A minibinder against an F-box/kelch-repeat protein from Hymenolepis diminuta

The target is an F-box/kelch-repeat protein from the tapeworm Hymenolepis diminuta. Its sequence, which may represent a single domain, is: MPEAKSGCSATALLGWKFVVVGGEGSNGVSKRVHLLTQEKGAWQWKSLPSMLTARIKPGIAYYESQVFVAGGNFNKDFDIECLKVPQDEGIPHQWTLISTLDFVPTSGVQLLIYRKKLHLHGTYGRIVY

The starting design is a minibinder of 63 residues: MSKEEKKFWKRIEKINKKLEKNGLEPIVIEKVGGLITIRSVLYLDEEDREKMKKIVKEVDEEQ

Here is the predicted structure of the unmutated complex.
Amino acid sequence: MPEAKSGCSATALLGWKFVVVGGEGSNGVSKRVHLLTQEKGAWQWKSLPSMLTARIKPGIAYYESQVFVAGGNFNKDFDIECLKVPQDEGIPHQWTLISTLDFVPTSGVQLLIYRKKLHLHGTYGRIVY
Amino acid sequence: MSKEEKKFWKRIEKINKKLEKNGLEPIVIEKVGGLITIRSVLYLDEEDREKMKKIVKEVDEEQ
Repeated sequence: MPEAKSGCSATALLGWKFVVVGGEGSNGVSKRVHLLTQEKGAWQWKSLPSMLTARIKPGIAYYESQVFVAGGNFNKDFDIECLKVPQDEGIPHQWTLISTLDFVPTSGVQLLIYRKKLHLHGTYGRIVY
Repeated sequence: MSKEEKKFWKRIEKINKKLEKNGLEPIVIEKVGGLITIRSVLYLDEEDREKMKKIVKEVDEEQ
């Protein structure tokens, strides 16, 4: 990675590629996005378009040719955004916001693929007695 | 159990009933170390998302 960060989230794409998003470095929480790819036997870092908001420890998944990133919002309400990942060096894609959910986790956000569907998992909070 | 907690579980039960009737997967809720965790399908298809929204709205309006 171009600089040291903590709290990044990563997901594997097809073909020995990985997308790494967010985290917190010396300049605060990041919305930067990097692609780690292997070209000609060597690993290289490339920049992808930045997310709409800065995120630390977000949920991340690759699903149906898109990278989804959820939560970890810095100074903003929970949301989810996605990026279509081009197979070649075509027109750059931009992150798009997915509409709000009815059941939003408060922490511990994960995105996972189960039985061919994308799932949102997280801590809802304490049930108050 | 508090009134608020009873209300919460009753709401989830109603939502899950309607989800199943509409061919959608139920919301999975578990207690983990005193915390409530939730797992739900993130529907990307517009039709499924609208079904989910309609179900939640219907349950909330039945209060």

All structures and binding outcomes described here are computed predictions, not measurements.

The site centres on a target strand running from K117 to T123, flanked by loops bearing F103 and Y124 and by a nonpolar patch that includes Y63, F68 and I80. The binder's second strand pairs with it through backbone hydrogen bonds to target L118, L120, G122 and Y124. Its first helix lies over target F103, Y124 and I127, and its second helix reaches target D102.

Binding to the target is first examined for the I36Y variant, and the predicted result is a loss relative to the starting design. Binder I36, in the second strand, rests against target Y124 and shares a backbone hydrogen bond with it. Tyrosine could in principle keep that bond, but the variant yields no reliable bound structure. Its larger ring may be hard to accommodate here, and isoleucine stays.

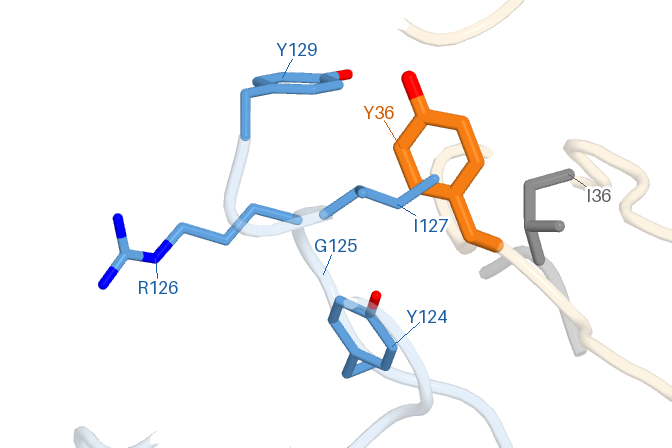
The I36Y edit beside target Y124, I127 and Y129, with the old side chain gray, the new one orange and target residues blue. Throughout, dashed lines are the polar contacts of just the one model drawn; the description keeps to bonds found in a majority of the models.

The interaction made by the V56A variant is predicted to lose strength against the starting design. Binder V56, in the second helix, contacts target D102, whereas alanine only grazes L101. The binder shifts, bringing its M52 onto target L101 while its F8, R11 and L42 lose contact with target I127, F103 and L101, respectively. Valine's bulk may help seat the whole binder, and it is retained.

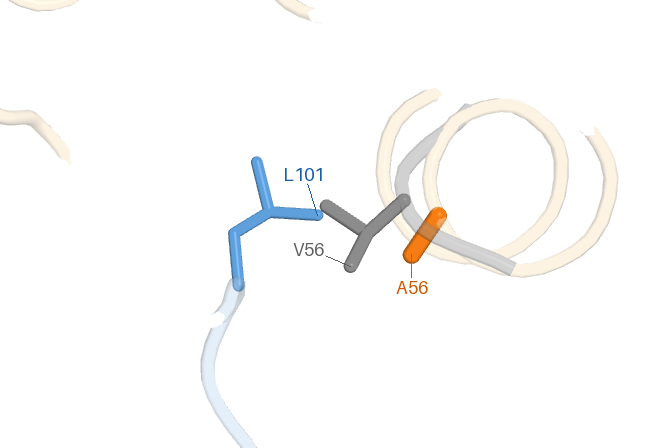
The V56A edit near target L101, with the old binder laid onto the new pose.

For the L44M variant, computed binding is weaker than that of the starting design. Binder L44 sits in the loop after the second strand, against the rings of target Y63 and F68. With methionine, the binder cannot be placed with confidence. Both side chains are hydrophobic, so leucine's branched, less flexible shape may be what suits this patch. The edit is dropped.

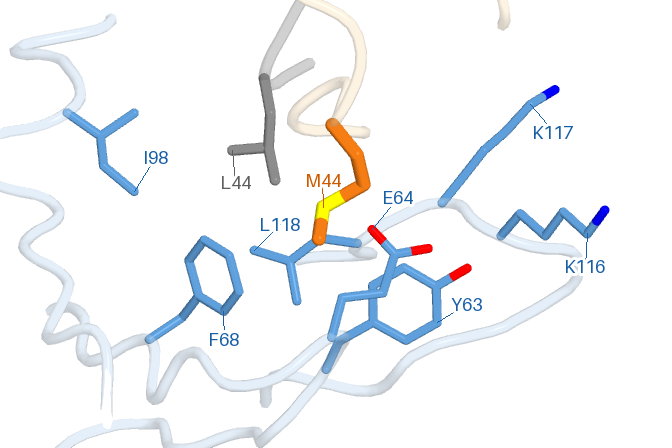
The L44M edit with target Y63, F68, K116 and L118.

The L42F variant is expected to leave the binder far better able to bind the target. Binder L42, in the second strand, touches target I80, L101 and L118. Phenylalanine keeps I80, L118 and the backbone hydrogen bond to L118, and exchanges L101 for I98 and L120. Elsewhere, binder S40 gains a hydrogen bond to the backbone of target F103, and binder L35 leaves target T123. The broad ring probably fills this hydrophobic pocket more completely. L42F is carried forward as the best design so far.

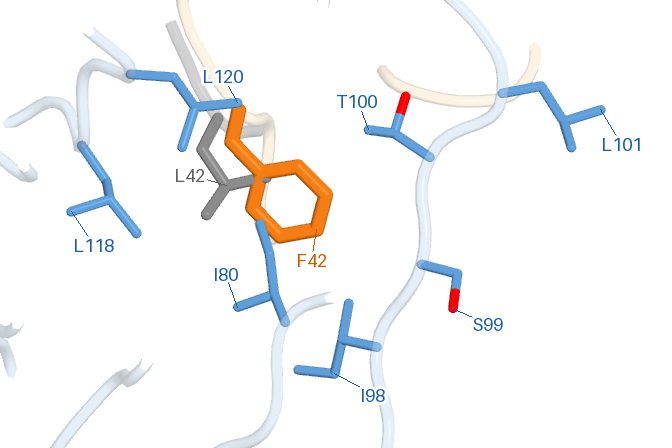
The L42F edit among target I80, I98, L101, L118 and L120.

By the model's reckoning, the T37S variant is a weaker binder than the best design so far. Binder T37, in the second strand, only brushes target G122, T123 and Y124, and serine lies just as lightly against H121, G122 and T123. These contacts do not explain the loss. Threonine's branching near the backbone generally favors strand conformations, which may matter here. Threonine stays.

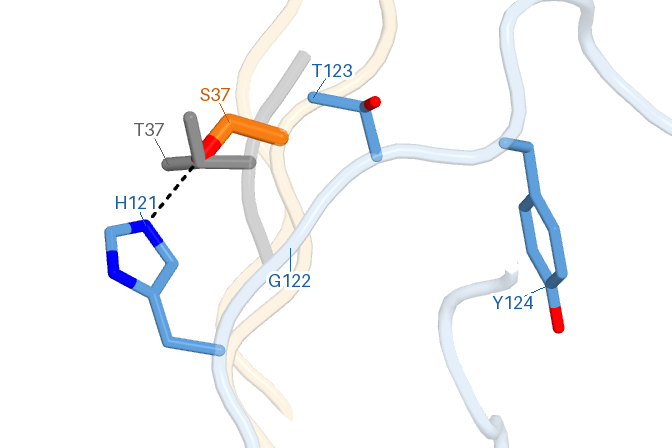
The T37S edit alongside target H121, G122, T123 and Y124.

When binding is examined for the I38G variant, the predicted result is approximate parity with the best design so far. Binder I38, in the second strand, nestles among target F103, P105 and Y124. Glycine keeps only the backbone hydrogen bond to target G122, and binder F8 also loses target Y124. In return, binder S40 forms hydrogen bonds with Y124 and binder L35 regains target T123. These gains may offset the missing side chain, but the edit is not adopted.

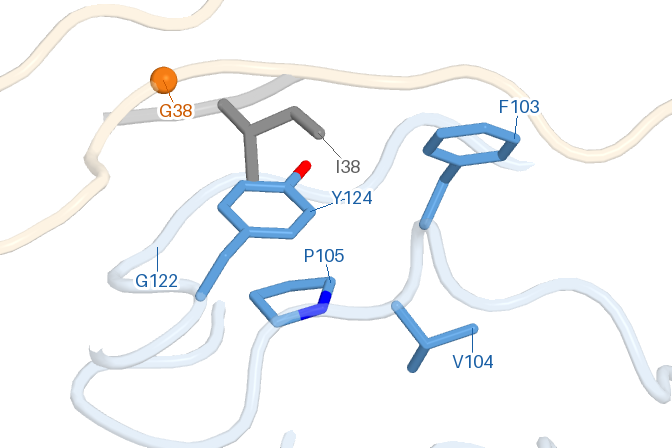
The I38G edit with target F103, P105, G122 and Y124.

The modelled interaction of the R11E variant loses a great deal of strength against the best design so far. Binder R11, in the first helix, makes only glancing contact with target F103 at this stage, and the glutamate variant has no dependable bound arrangement. So light a contact cannot account for the outcome. Arginine's positive charge may be useful near the target loop carrying the acidic D102. The edit is discarded.

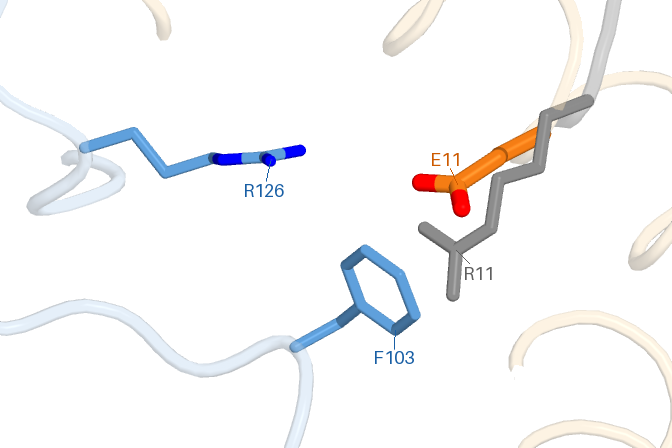
The R11E edit near target F103 and R126.

Predicted binding of the I27K variant is far weaker than that of the best design so far. Binder I27 lies in the loop before the first strand, against target F103. Lysine still reaches that ring, and binder L35 gains target T123, but binder S40 loses its hydrogen bond to the F103 backbone. A likely cost is the placement of a charge in nonpolar surroundings, even though contact persists. Isoleucine is kept.

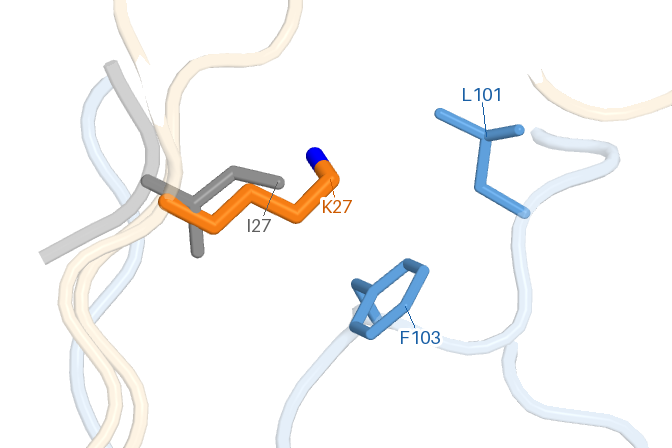
The I27K edit beside target L101 and F103.

The I27Q variant is expected to leave the binder much less able to bind than the best design so far. Glutamine gives up target F103 and merely skims L101. Binder I36 and M52 gain contacts with target V128 and L101, while binder I38 and V41 lose theirs with Y124 and H119. Since a neutral polar residue also fares poorly, the position appears to need hydrophobic character. The edit is set aside.

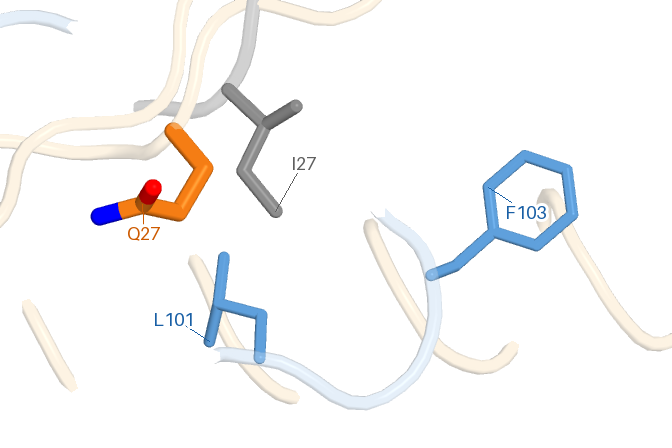
The I27Q edit beside target L101 and F103.

The model rates the Y43H variant a far weaker binder than the best design so far. Binder Y43, at the end of the second strand, has only marginal contact with target K117, and histidine makes no persistent contact with the target. Binder L44 gains target L118. The contacts leave this large loss unexplained, although tyrosine might support the binder's own fold. It remains in place.

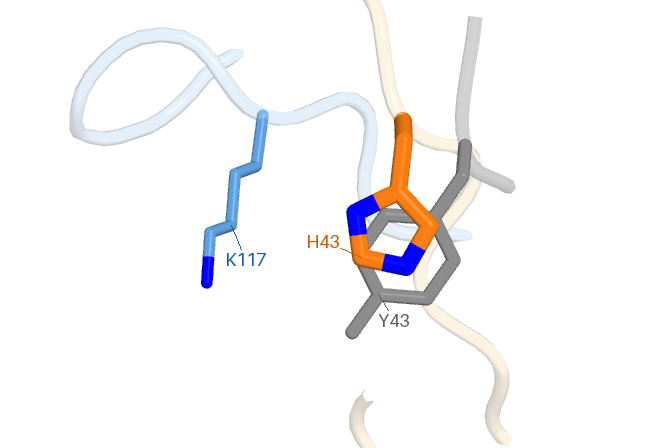
The Y43H edit near target K117.

Binding is next examined for the I29L variant, and the predicted result is a gain over the best design so far. Binder I29, in the first strand, scarcely reaches target Y124, whereas leucine settles against it. Binder V56 also gains contact with target L101. Leucine has the same volume as isoleucine but branches farther from the backbone, so the benefit may come from a small adjustment in how the binder fits. I29L joins L42F in the best design so far.

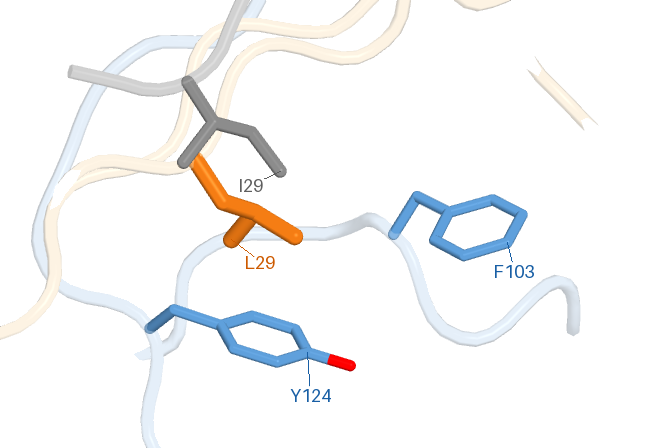
The I29L edit with target F103 and Y124.

The interaction made by the F42L variant is predicted to lose much of its strength relative to the best design so far. The restored leucine retains target I80 and L118, including the backbone hydrogen bond, but no longer reaches I98 or S99. Binder L29 and I38 lose target Y124, and binder E25 loses its packing against K117. New contacts from binder L35 to target T123 and from binder R39 to H119 evidently do not compensate. The reversal supports the inference that this pocket suits the larger ring, and F42 stays.

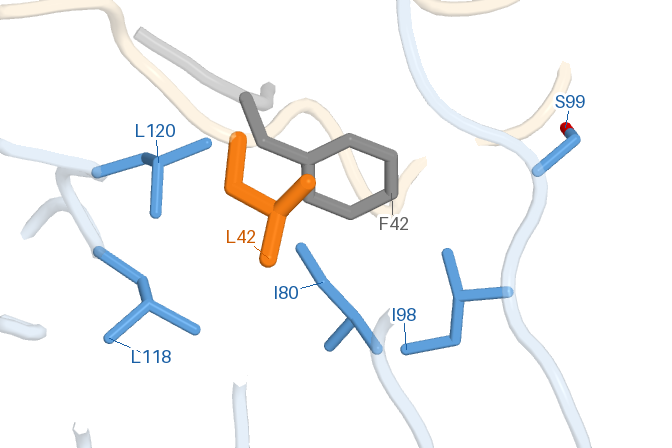
The F42L edit among target I80, I98, S99, L118 and L120.

For the V41T variant, computed binding is far weaker than that of the best design so far. Binder V41, in the second strand, lies against target K117 and H119. Threonine replaces a methyl group with a hydroxyl, keeps K117 and forms a hydrogen bond to H119. However, binder L44 loses its backbone hydrogen bond with target K116, and binder E25 and V56 lose packing against K117 and L101. The new polar bond apparently does not repay the lost nonpolar fit, so valine is retained.

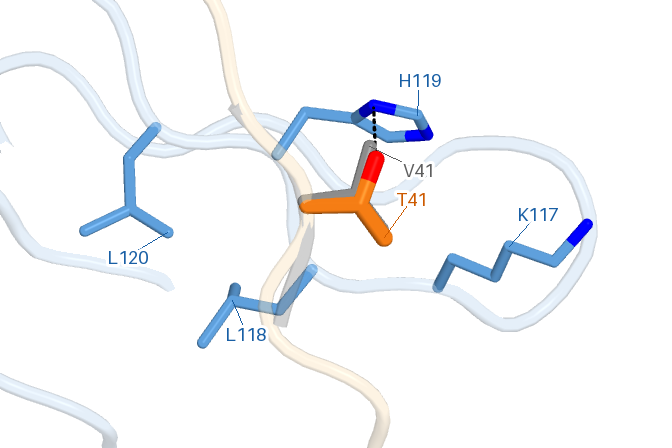
The V41T edit alongside target K117, L118, H119 and L120.

The R11S variant is expected to leave the binder far less able to bind the target. In the best design so far, binder R11 now forms a salt bridge with target D102 and leans on F103. Serine is too short to be a likely substitute in either role, and no trustworthy complex emerges. Together with R11E, this suggests that arginine's reach, its positive charge or both are important. R11 stays.

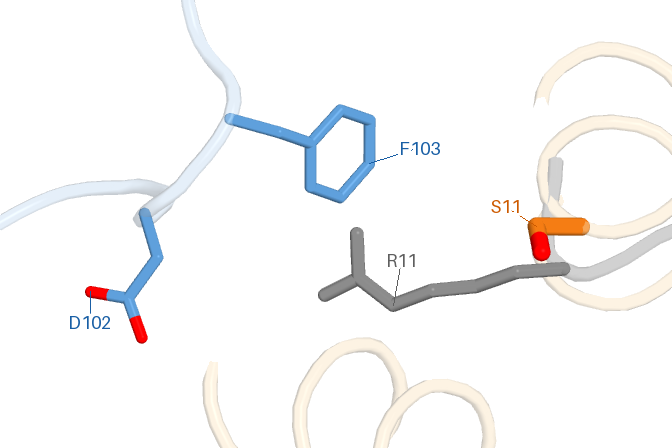
The R11S edit near target D102 and F103.

By the model's reckoning, the I27F variant is about as good a binder as the best design so far. Phenylalanine preserves the contact with target F103, although the binder moves. Binder S2 reaches target Y129, and binder I36 and R39 gain hydrogen bonds to G125 and H119. Meanwhile, binder R11 loses its salt bridge, and binder S40 and F42 lose packing against target F103 and S99. Another hydrophobic residue thus seems tolerable, with gains and losses in rough balance. The edit is not carried forward.

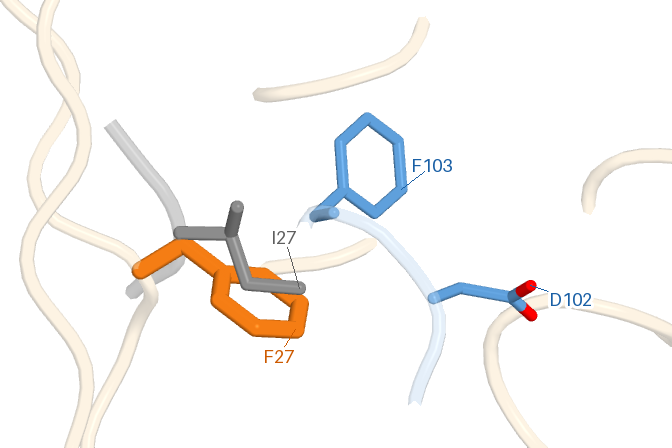
The I27F edit beside target D102 and F103.

Examined for binding, the L29P variant shows predicted near parity with the best design so far. Proline gives up the contact between binder L29 and target Y124 and makes no lasting replacement. The contacts do not explain why this is tolerated, and the result cautions against crediting the earlier I29L gain to the Y124 contact alone. Leucine is kept.

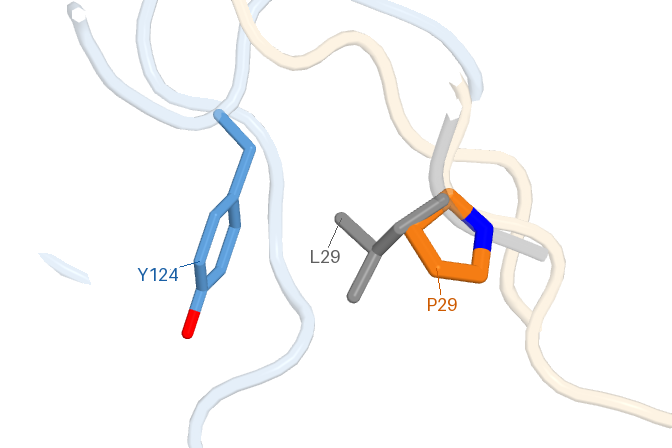
The L29P edit near target Y124.

The modelled interaction of the I27W variant loses strength sharply against the best design so far. Where binder I27 fits against target F103, tryptophan leaves the binder without a convincing placement. Given that phenylalanine is tolerated, the larger indole ring probably exceeds the space available. The edit is dropped.

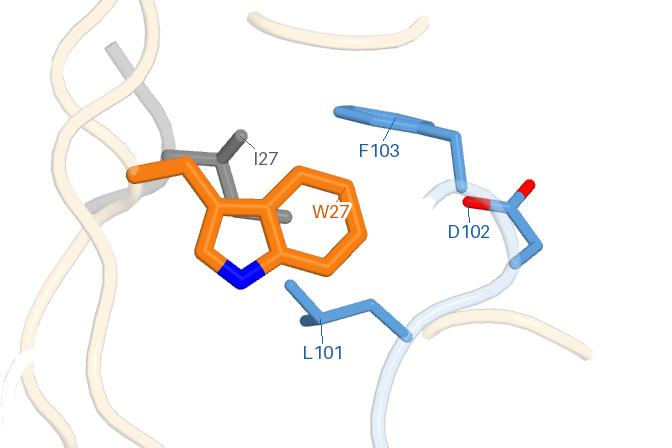
The I27W edit with target L101, D102 and F103.

Predicted binding of the L44V variant is far weaker than that of the best design so far. Valine still touches target Y63 and F68 but loses leucine's packing and backbone hydrogen bond with K116. Binder L29, S40 and F42 also lose packing against target Y124, F103 and S99, respectively, while binder L35 gains T123. The shorter side chain may reach the aromatic patch only at the expense of the fit elsewhere. As with L44M, hydrophobicity alone seems insufficient, and leucine stays.

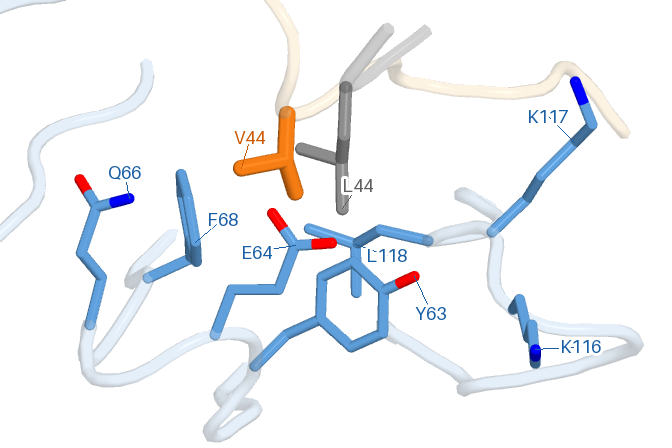
The L44V edit with target Y63, F68, K116 and L118.

The best design overall carries L42F and I29L. It is predicted to bind far better than the starting design, with a confidently modelled interface. Its sequence is: MSKEEKKFWKRIEKINKKLEKNGLEPIVLEKVGGLITIRSVFYLDEEDREKMKKIVKEVDEEQ

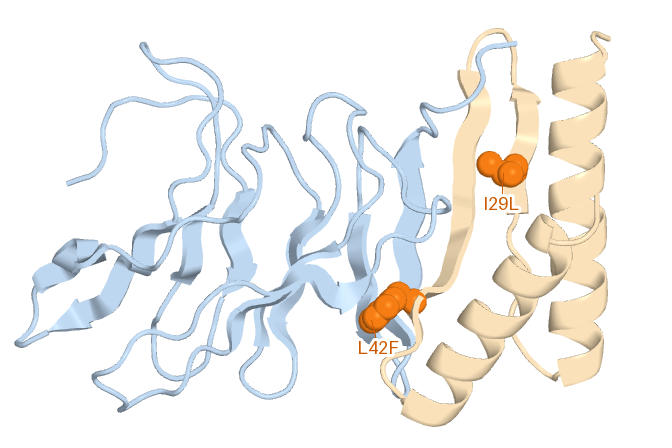
The whole final complex, with the target pale blue, the binder pale orange and the side chains changed by I29L and L42F as orange spheres.

The predictions favor a binder that pairs a strand with the target backbone from K116 to Y124 and surrounds that pairing with closely fitted hydrophobic side chains. On the binder, they favor phenylalanine at 42 for the pocket formed by target I80, I98 and L118, valine at 41 against target K117 and H119, and leucine at 44 against target Y63 and F68. Around target F103, which binder I12 and I15 help cover, they favor isoleucine or phenylalanine at 27, valine over alanine at 56, and arginine at 11, within reach of target D102. Leucine is preferred to isoleucine at binder position 29, although proline does about as well, and position 38 tolerates glycine.

The predictions argue against polar residues or tryptophan at binder position 27, threonine at 41, leucine at 42, methionine or valine at 44, tyrosine at 36, and glutamate or serine at 11. They also favor keeping binder T37 and Y43, whose value is greater than their modest contacts with the target would suggest.